# Reshaping a minibinder against a methyltransferase

The binder covers a largely hydrophobic stretch of strands and loops on its target, a methyltransferase, with charged residues around the edges.

Target sequence: MKPYSLMARADFYRLKFPNWPAPRADERWLDGMWVLGNNYRGSGLYGAYPPNYLNRIMSMFPDAENVLHLFSGSLPASSKYTRLDTHDADIICNAEQLSQYVKVDQFDLILADPPYSVEDALHYGQPMINRNKVLTECYLVLPSGGYLVWLDQVLPMFRKDEMHLCGLIGIVRSTNHRFRVASMFRRL

Starting minibinder, 68 residues: MPYLDIDLSSVFASVDDDEKYEIAAAEFLNKVFDIALNYYGLSPESPEAIEVIRKALKYIKEVAEKRY

Structure prediction before any mutation:
Amino acid sequence: MKPYSLMARADFYRLKFPNWPAPRADERWLDGMWVLGNNYRGSGLYGAYPPNYLNRIMSMFPDAENVLHLFSGSLPASSKYTRLDTHDADIICNAEQLSQYVKVDQFDLILADPPYSVEDALHYGQPMINRNKVLTECYLVLPSGGYLVWLDQVLPMFRKDEMHLCGLIGIVRSTNHRFRVASMFRRL
Amino acid sequence: MPYLDIDLSSVFASVDDDEKYEIAAAEFLNKVFDIALNYYGLSPESPEAIEVIRKALKYIKEVAEKRY
């Protein structure tokens, strides 16, 4: 991962998506709000990423060489990334044990879309995760300057000696009142 | 409160542990979203709504950083 500033990462987004609202950034902080379309027409798949979420996130990381998707769910197989889940993925394990299955520095960008609640986890046939444990596992495997982007209904608890919270992006759908947040963490 | 002059800071007033923090942060963001879009009737793509939400996100960042 190159030491691009947050301002440069926001500019990469603007170059790729000049017609969509871009994140704002200064040297220490990035924020944005994205209004994303309805999955209803596009997939019908429970737990699919919001439309255009991944391509917007990835536009800010053109320098990412090895991408890991945690809690990959229905994400299709691809040579562009590695999928990790408890089933039907490239790496089969519990994300709370990530450091036992992934080499240090194997991935420079981790994207996560975990179950948001016990009820949501039951829909996927899984127990609810411990967010703090998974964030520490991501710290253990990422290189210094690597990134974790965590999509959730909360800002997950994190340790300031492990991760720098450098950005938050609000994810809004006009048809429901649920607000989601993409939290951008840089591994220290 | 540098971002919002609304009595939303009370959402965090009784937070005494980290588990309650996650719930309070989600509730705070949902309240800001509801006020901007439903009470004031702003379009979610409007500059006004975007700025309100960005201020709320920066406030949540500051609250999180003070806890660690």

Binder helices 2 and 3 lie against strands bearing target M33, L168 and F179, while binder loops meet the target loop from V154 to K160. Every structure and effect described here comes from a computed model, with nothing measured. Each mutant carries one swap and is compared with the incumbent, the best design so far.

## 1. S9E

S9E is predicted to do essentially nothing to binding. Neither serine nor glutamate makes steady target contact from this helix 1 position, so the new charge has no evident partner. Serine stays.

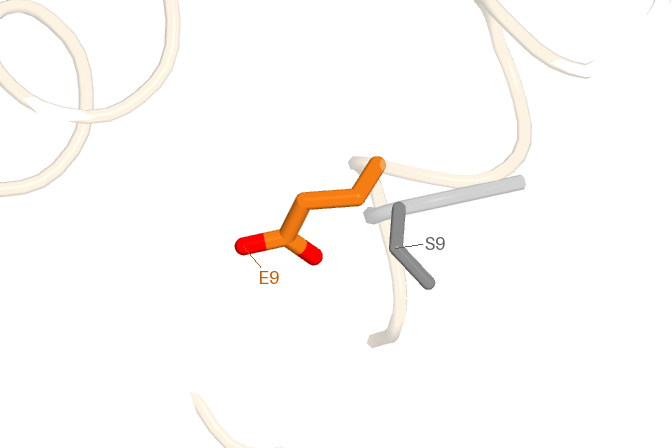
S9E, with the old side chain gray and the new one orange; target residues, blue in other close-ups, are too distant to appear. These views use one predicted model apiece and draw its polar contacts as dashes; the text counts only contacts that most of the models share.

## 2. E22S

The E22S mutant is expected to bind about as well as the incumbent. In this binder loop, glutamate forms a salt bridge with target R131 and rests against V154. Serine keeps the V154 contact and trades the bridge for a hydrogen bond to the target L155 backbone, which may compensate. The swap is not kept.

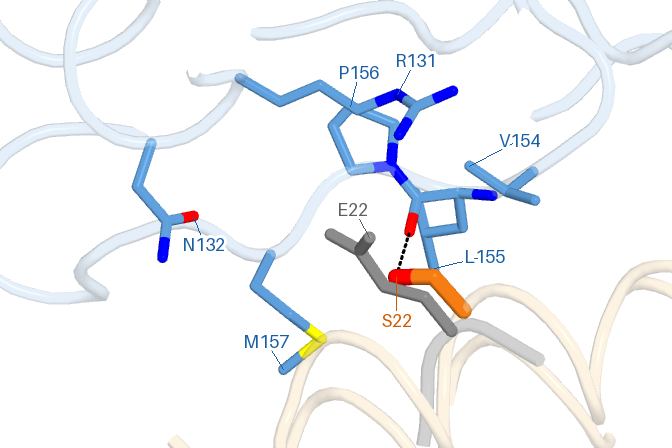
E22S beside target R131, N132 and V154 through M157.

## 3. A25V

With A25V, predicted binding improves. Alanine in helix 2 has no steady contact, whereas valine just reaches target L155. Binder Y68 also gains contacts with target L155 and P156, though binder Y21 leaves target M157. The extra hydrophobic bulk may help seat the binder against this loop. This mutant becomes the incumbent.

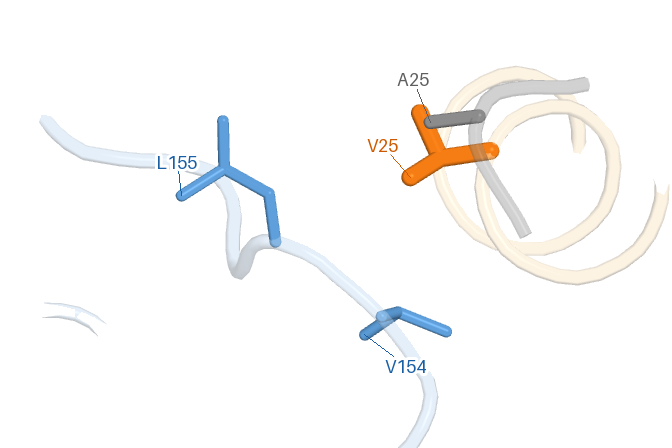
A25V near target V154 and L155.

## 4. A26G

The prediction for A26G is enhanced binding. Alanine presses against target V154, while glycine only brushes Q153 and V154. Glycine usually destabilizes a helix, but losing the methyl group may let helix 2 approach the target loop more comfortably. G26 is carried forward alongside V25.

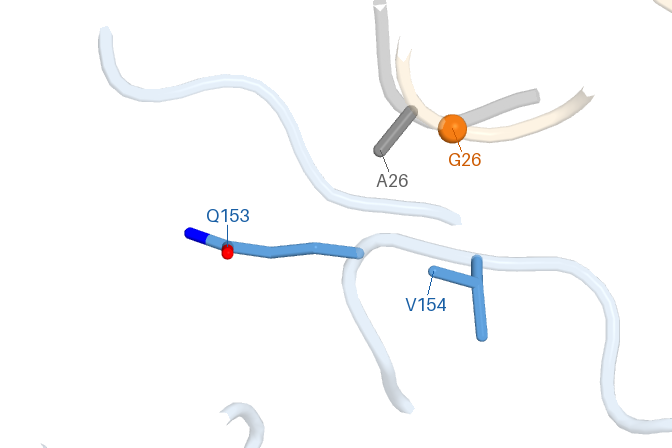
A26G next to target Q153 and V154.

## 5. I60M

The I60M mutant binds far worse in the model. Isoleucine in helix 3 sits against target L168, whereas methionine merely grazes L168 and L155. Both are hydrophobic, so the compact, branched shape probably matters. Isoleucine stays.

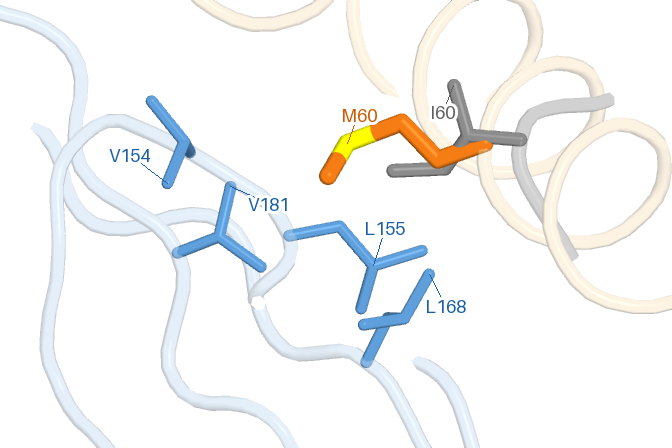
I60M among target V154, L155, L168 and V181.

## 6. A64Y

With A64Y, computed binding deteriorates sharply. Alanine in helix 3 touches target F158. Tyrosine adds contacts with target L155 and M157, including a hydrogen bond to the L155 backbone, but binder Y68 loses that same bond and its packing against L155 and F158. The two tyrosines seem to compete for one site, and the swap is dropped.

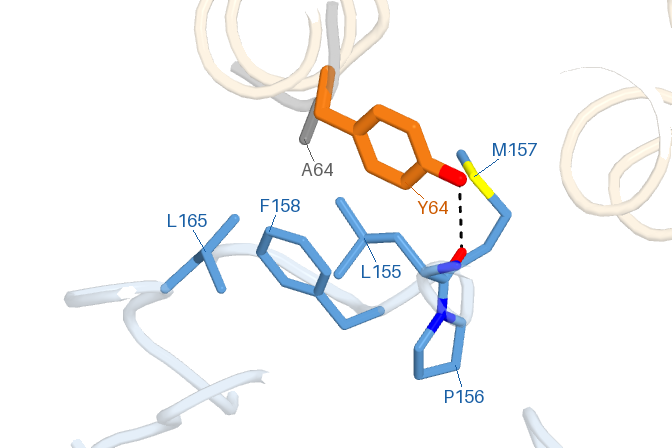
A64Y with target L155 through F158, and L165.

## 7. I50M

I50M is predicted to leave binding much as it is. This helix 3 side chain shifts from target M33 to P21, plausibly an even exchange of hydrophobic contacts. The incumbent stands.

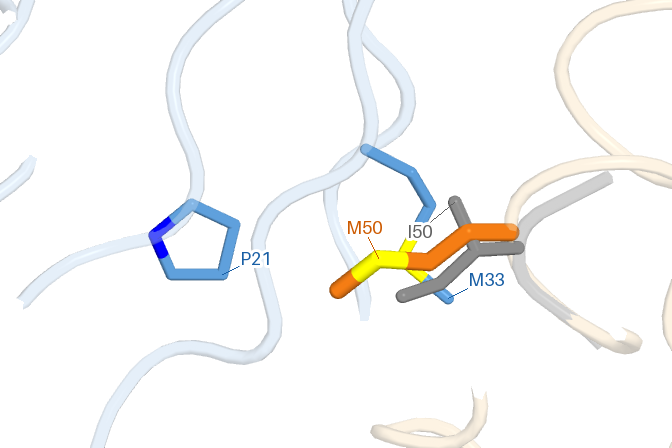
I50M near target P21 and M33.

## 8. K61D

The K61D mutant is expected to bind far worse. Both residues touch target W29 from helix 3, so no lost contact explains the drop. Lysine's long, positively charged side chain may suit the electron-rich tryptophan ring better than a short carboxylate does. Lysine is retained.

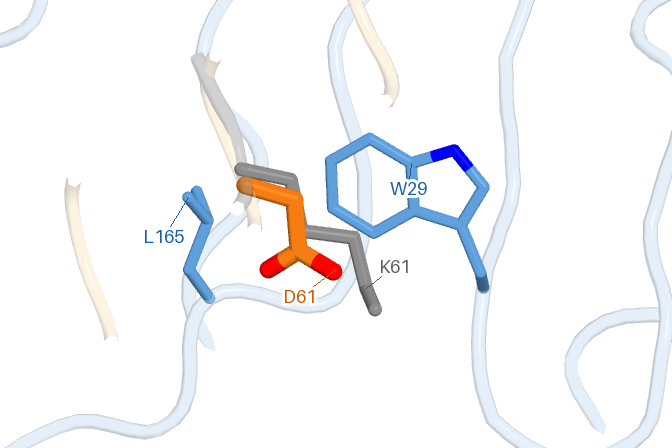
K61D beside target W29 and L165.

## 9. P44W

With P44W, modelled binding weakens. Tryptophan meets target V35 as proline does, but neighboring binder E45 loses its own contact with V35. Proline's rigidity may hold this binder loop in a useful shape, and it stays.

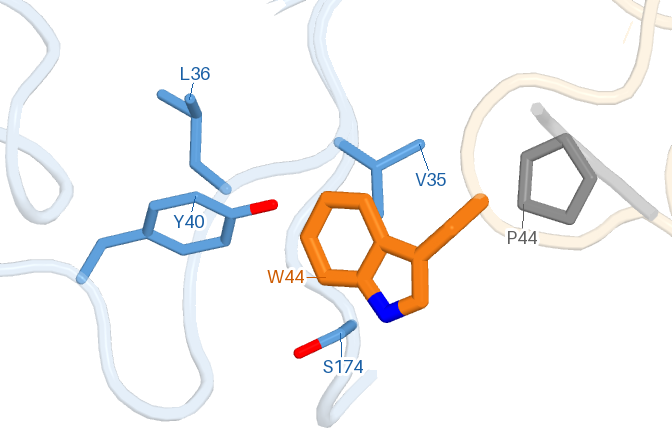
P44W near target V35, L36, Y40 and S174, with the old binder overlaid on the new pose.

## 10. E65N

The prediction for E65N is little change in binding. Glutamate, late in helix 3, has a backbone hydrogen bond with target K160, which asparagine only skims. That bond appears dispensable, but the swap offers no gain and is not kept.

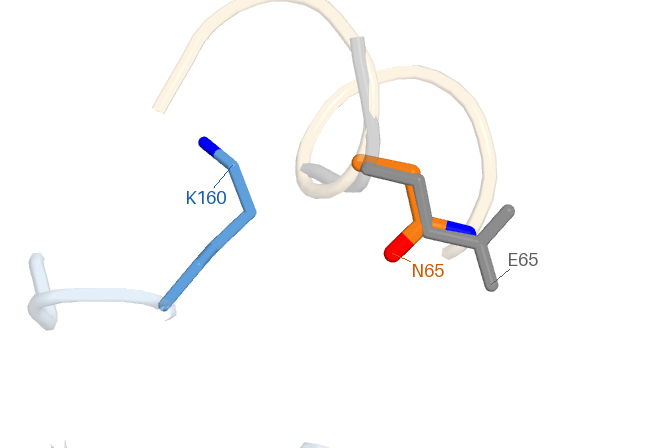
E65N next to target K160.

## 11. L57I

The L57I mutant is computed to bind far worse. Both isomers lie against target L168, so the contacts leave the loss unexplained. Isoleucine branches closer to the backbone, which may fit poorly where helix 3 crosses the target's strands. Leucine remains.

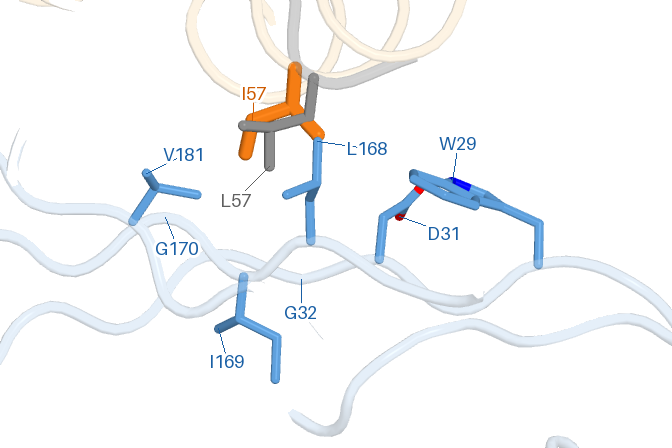
L57I among target W29, D31, G32, L168 through G170, and V181.

## 12. K61V

With K61V, predicted binding falls steeply. Valine still touches target W29, while binder A64 loses contact with target F158. Since neutral valine and acidic aspartate both fare badly, the likely requirement is lysine's reach, its positive charge, or both. The incumbent holds.

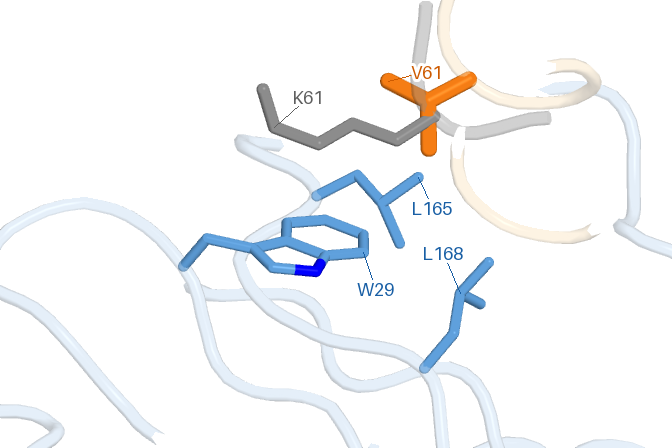
K61V beside target W29, L165 and L168.

## 13. E22K

E22K is predicted to enhance binding greatly. In the incumbent, glutamate forms a salt bridge with target R131 and contacts P156 and M157. Lysine gives these up, lies against target V154 and brings a like charge near R131, normally a penalty.

Its neighbors, however, gain backbone-to-backbone hydrogen bonds: binder Y21 with target M157, and binder I23 with target L155. This strand-like pairing may outweigh both the repulsion and the contacts lost by binder D18, P44 and A64. Removing the acid is probably not the whole explanation, since E22S makes no clear difference in the starting design. This mutant becomes the incumbent.

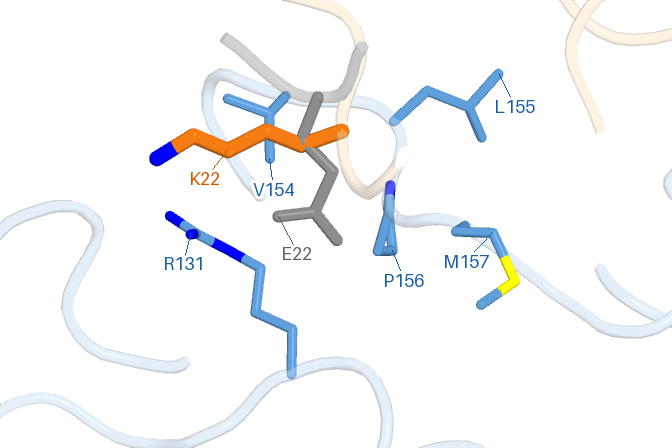
E22K with target R131 and V154 through M157.

## 14. N30D

The N30D mutant is expected to bind about the same. From helix 2, either residue rests against target R178 and hydrogen-bonds to the F179 backbone. The added negative charge forms no salt bridge with the arginine, and asparagine stays.

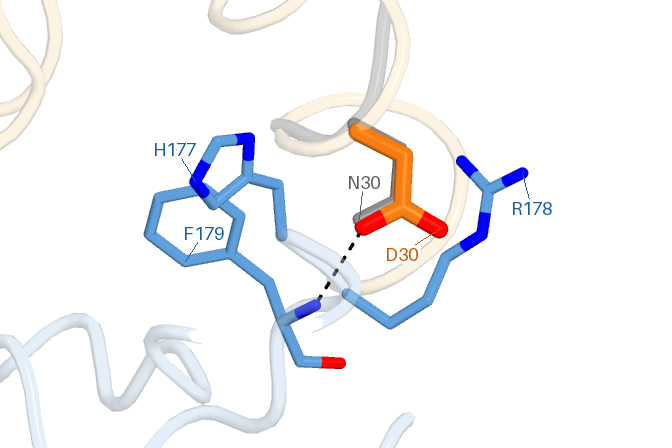
N30D beside target H177, R178 and F179.

## 15. A13L

With A13L, computed binding declines. Neither residue makes steady target contact from helix 1, so the contacts offer no explanation. The larger side chain might disturb the binder's own packing. Alanine is kept.

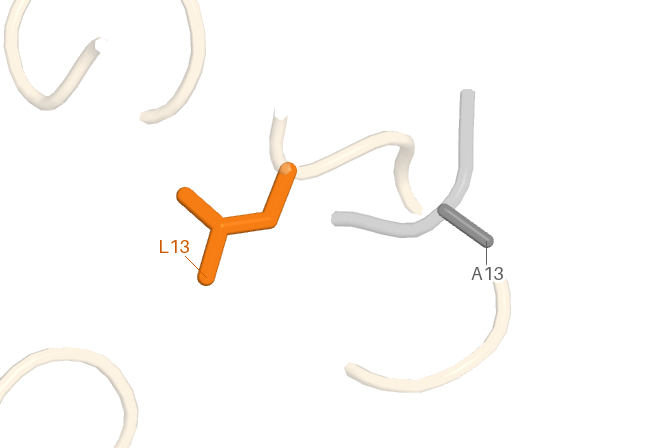
A13L, with the old binder overlaid on the new pose and no target residue near enough to draw.

## What this target wants from a binder

The best design combines E22K, A25V and A26G. It is predicted to bind far better than the start, with a confidently modelled interface.

Final sequence: MPYLDIDLSSVFASVDDDEKYKIAVGEFLNKVFDIALNYYGLSPESPEAIEVIRKALKYIKEVAEKRY

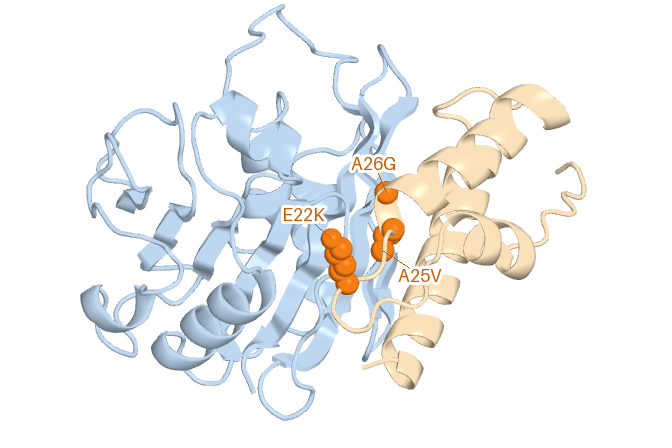
The final complex, with the target pale blue, the binder pale orange and the changed side chains as orange spheres.

The predictions favor a close backbone fit along the target loop from Q153 to M157. Binder Y21, I23 and G26 all make backbone hydrogen bonds to it, and binder Y68 adds packing and further hydrogen bonds. This arrangement goes with lysine at binder position 22, a modest hydrophobic side chain at 25 and glycine at 26.

Over the strands, binder L29, F33 and I53 cover target F179, while binder E51 pairs with target R24, and binder R54 and K58 with target D31; these positions are untested. Among those tested, the models prefer leucine at 57 and isoleucine at 60 against target L168, and a long, positive lysine at 61 against target W29.

Binder positions 9, 30, 50 and 65 tolerate the swaps tried. The predictions argue against placing bulky residues at binder A13, P44 or A64, shortening K61, or treating similar hydrophobic side chains as interchangeable at 57 and 60.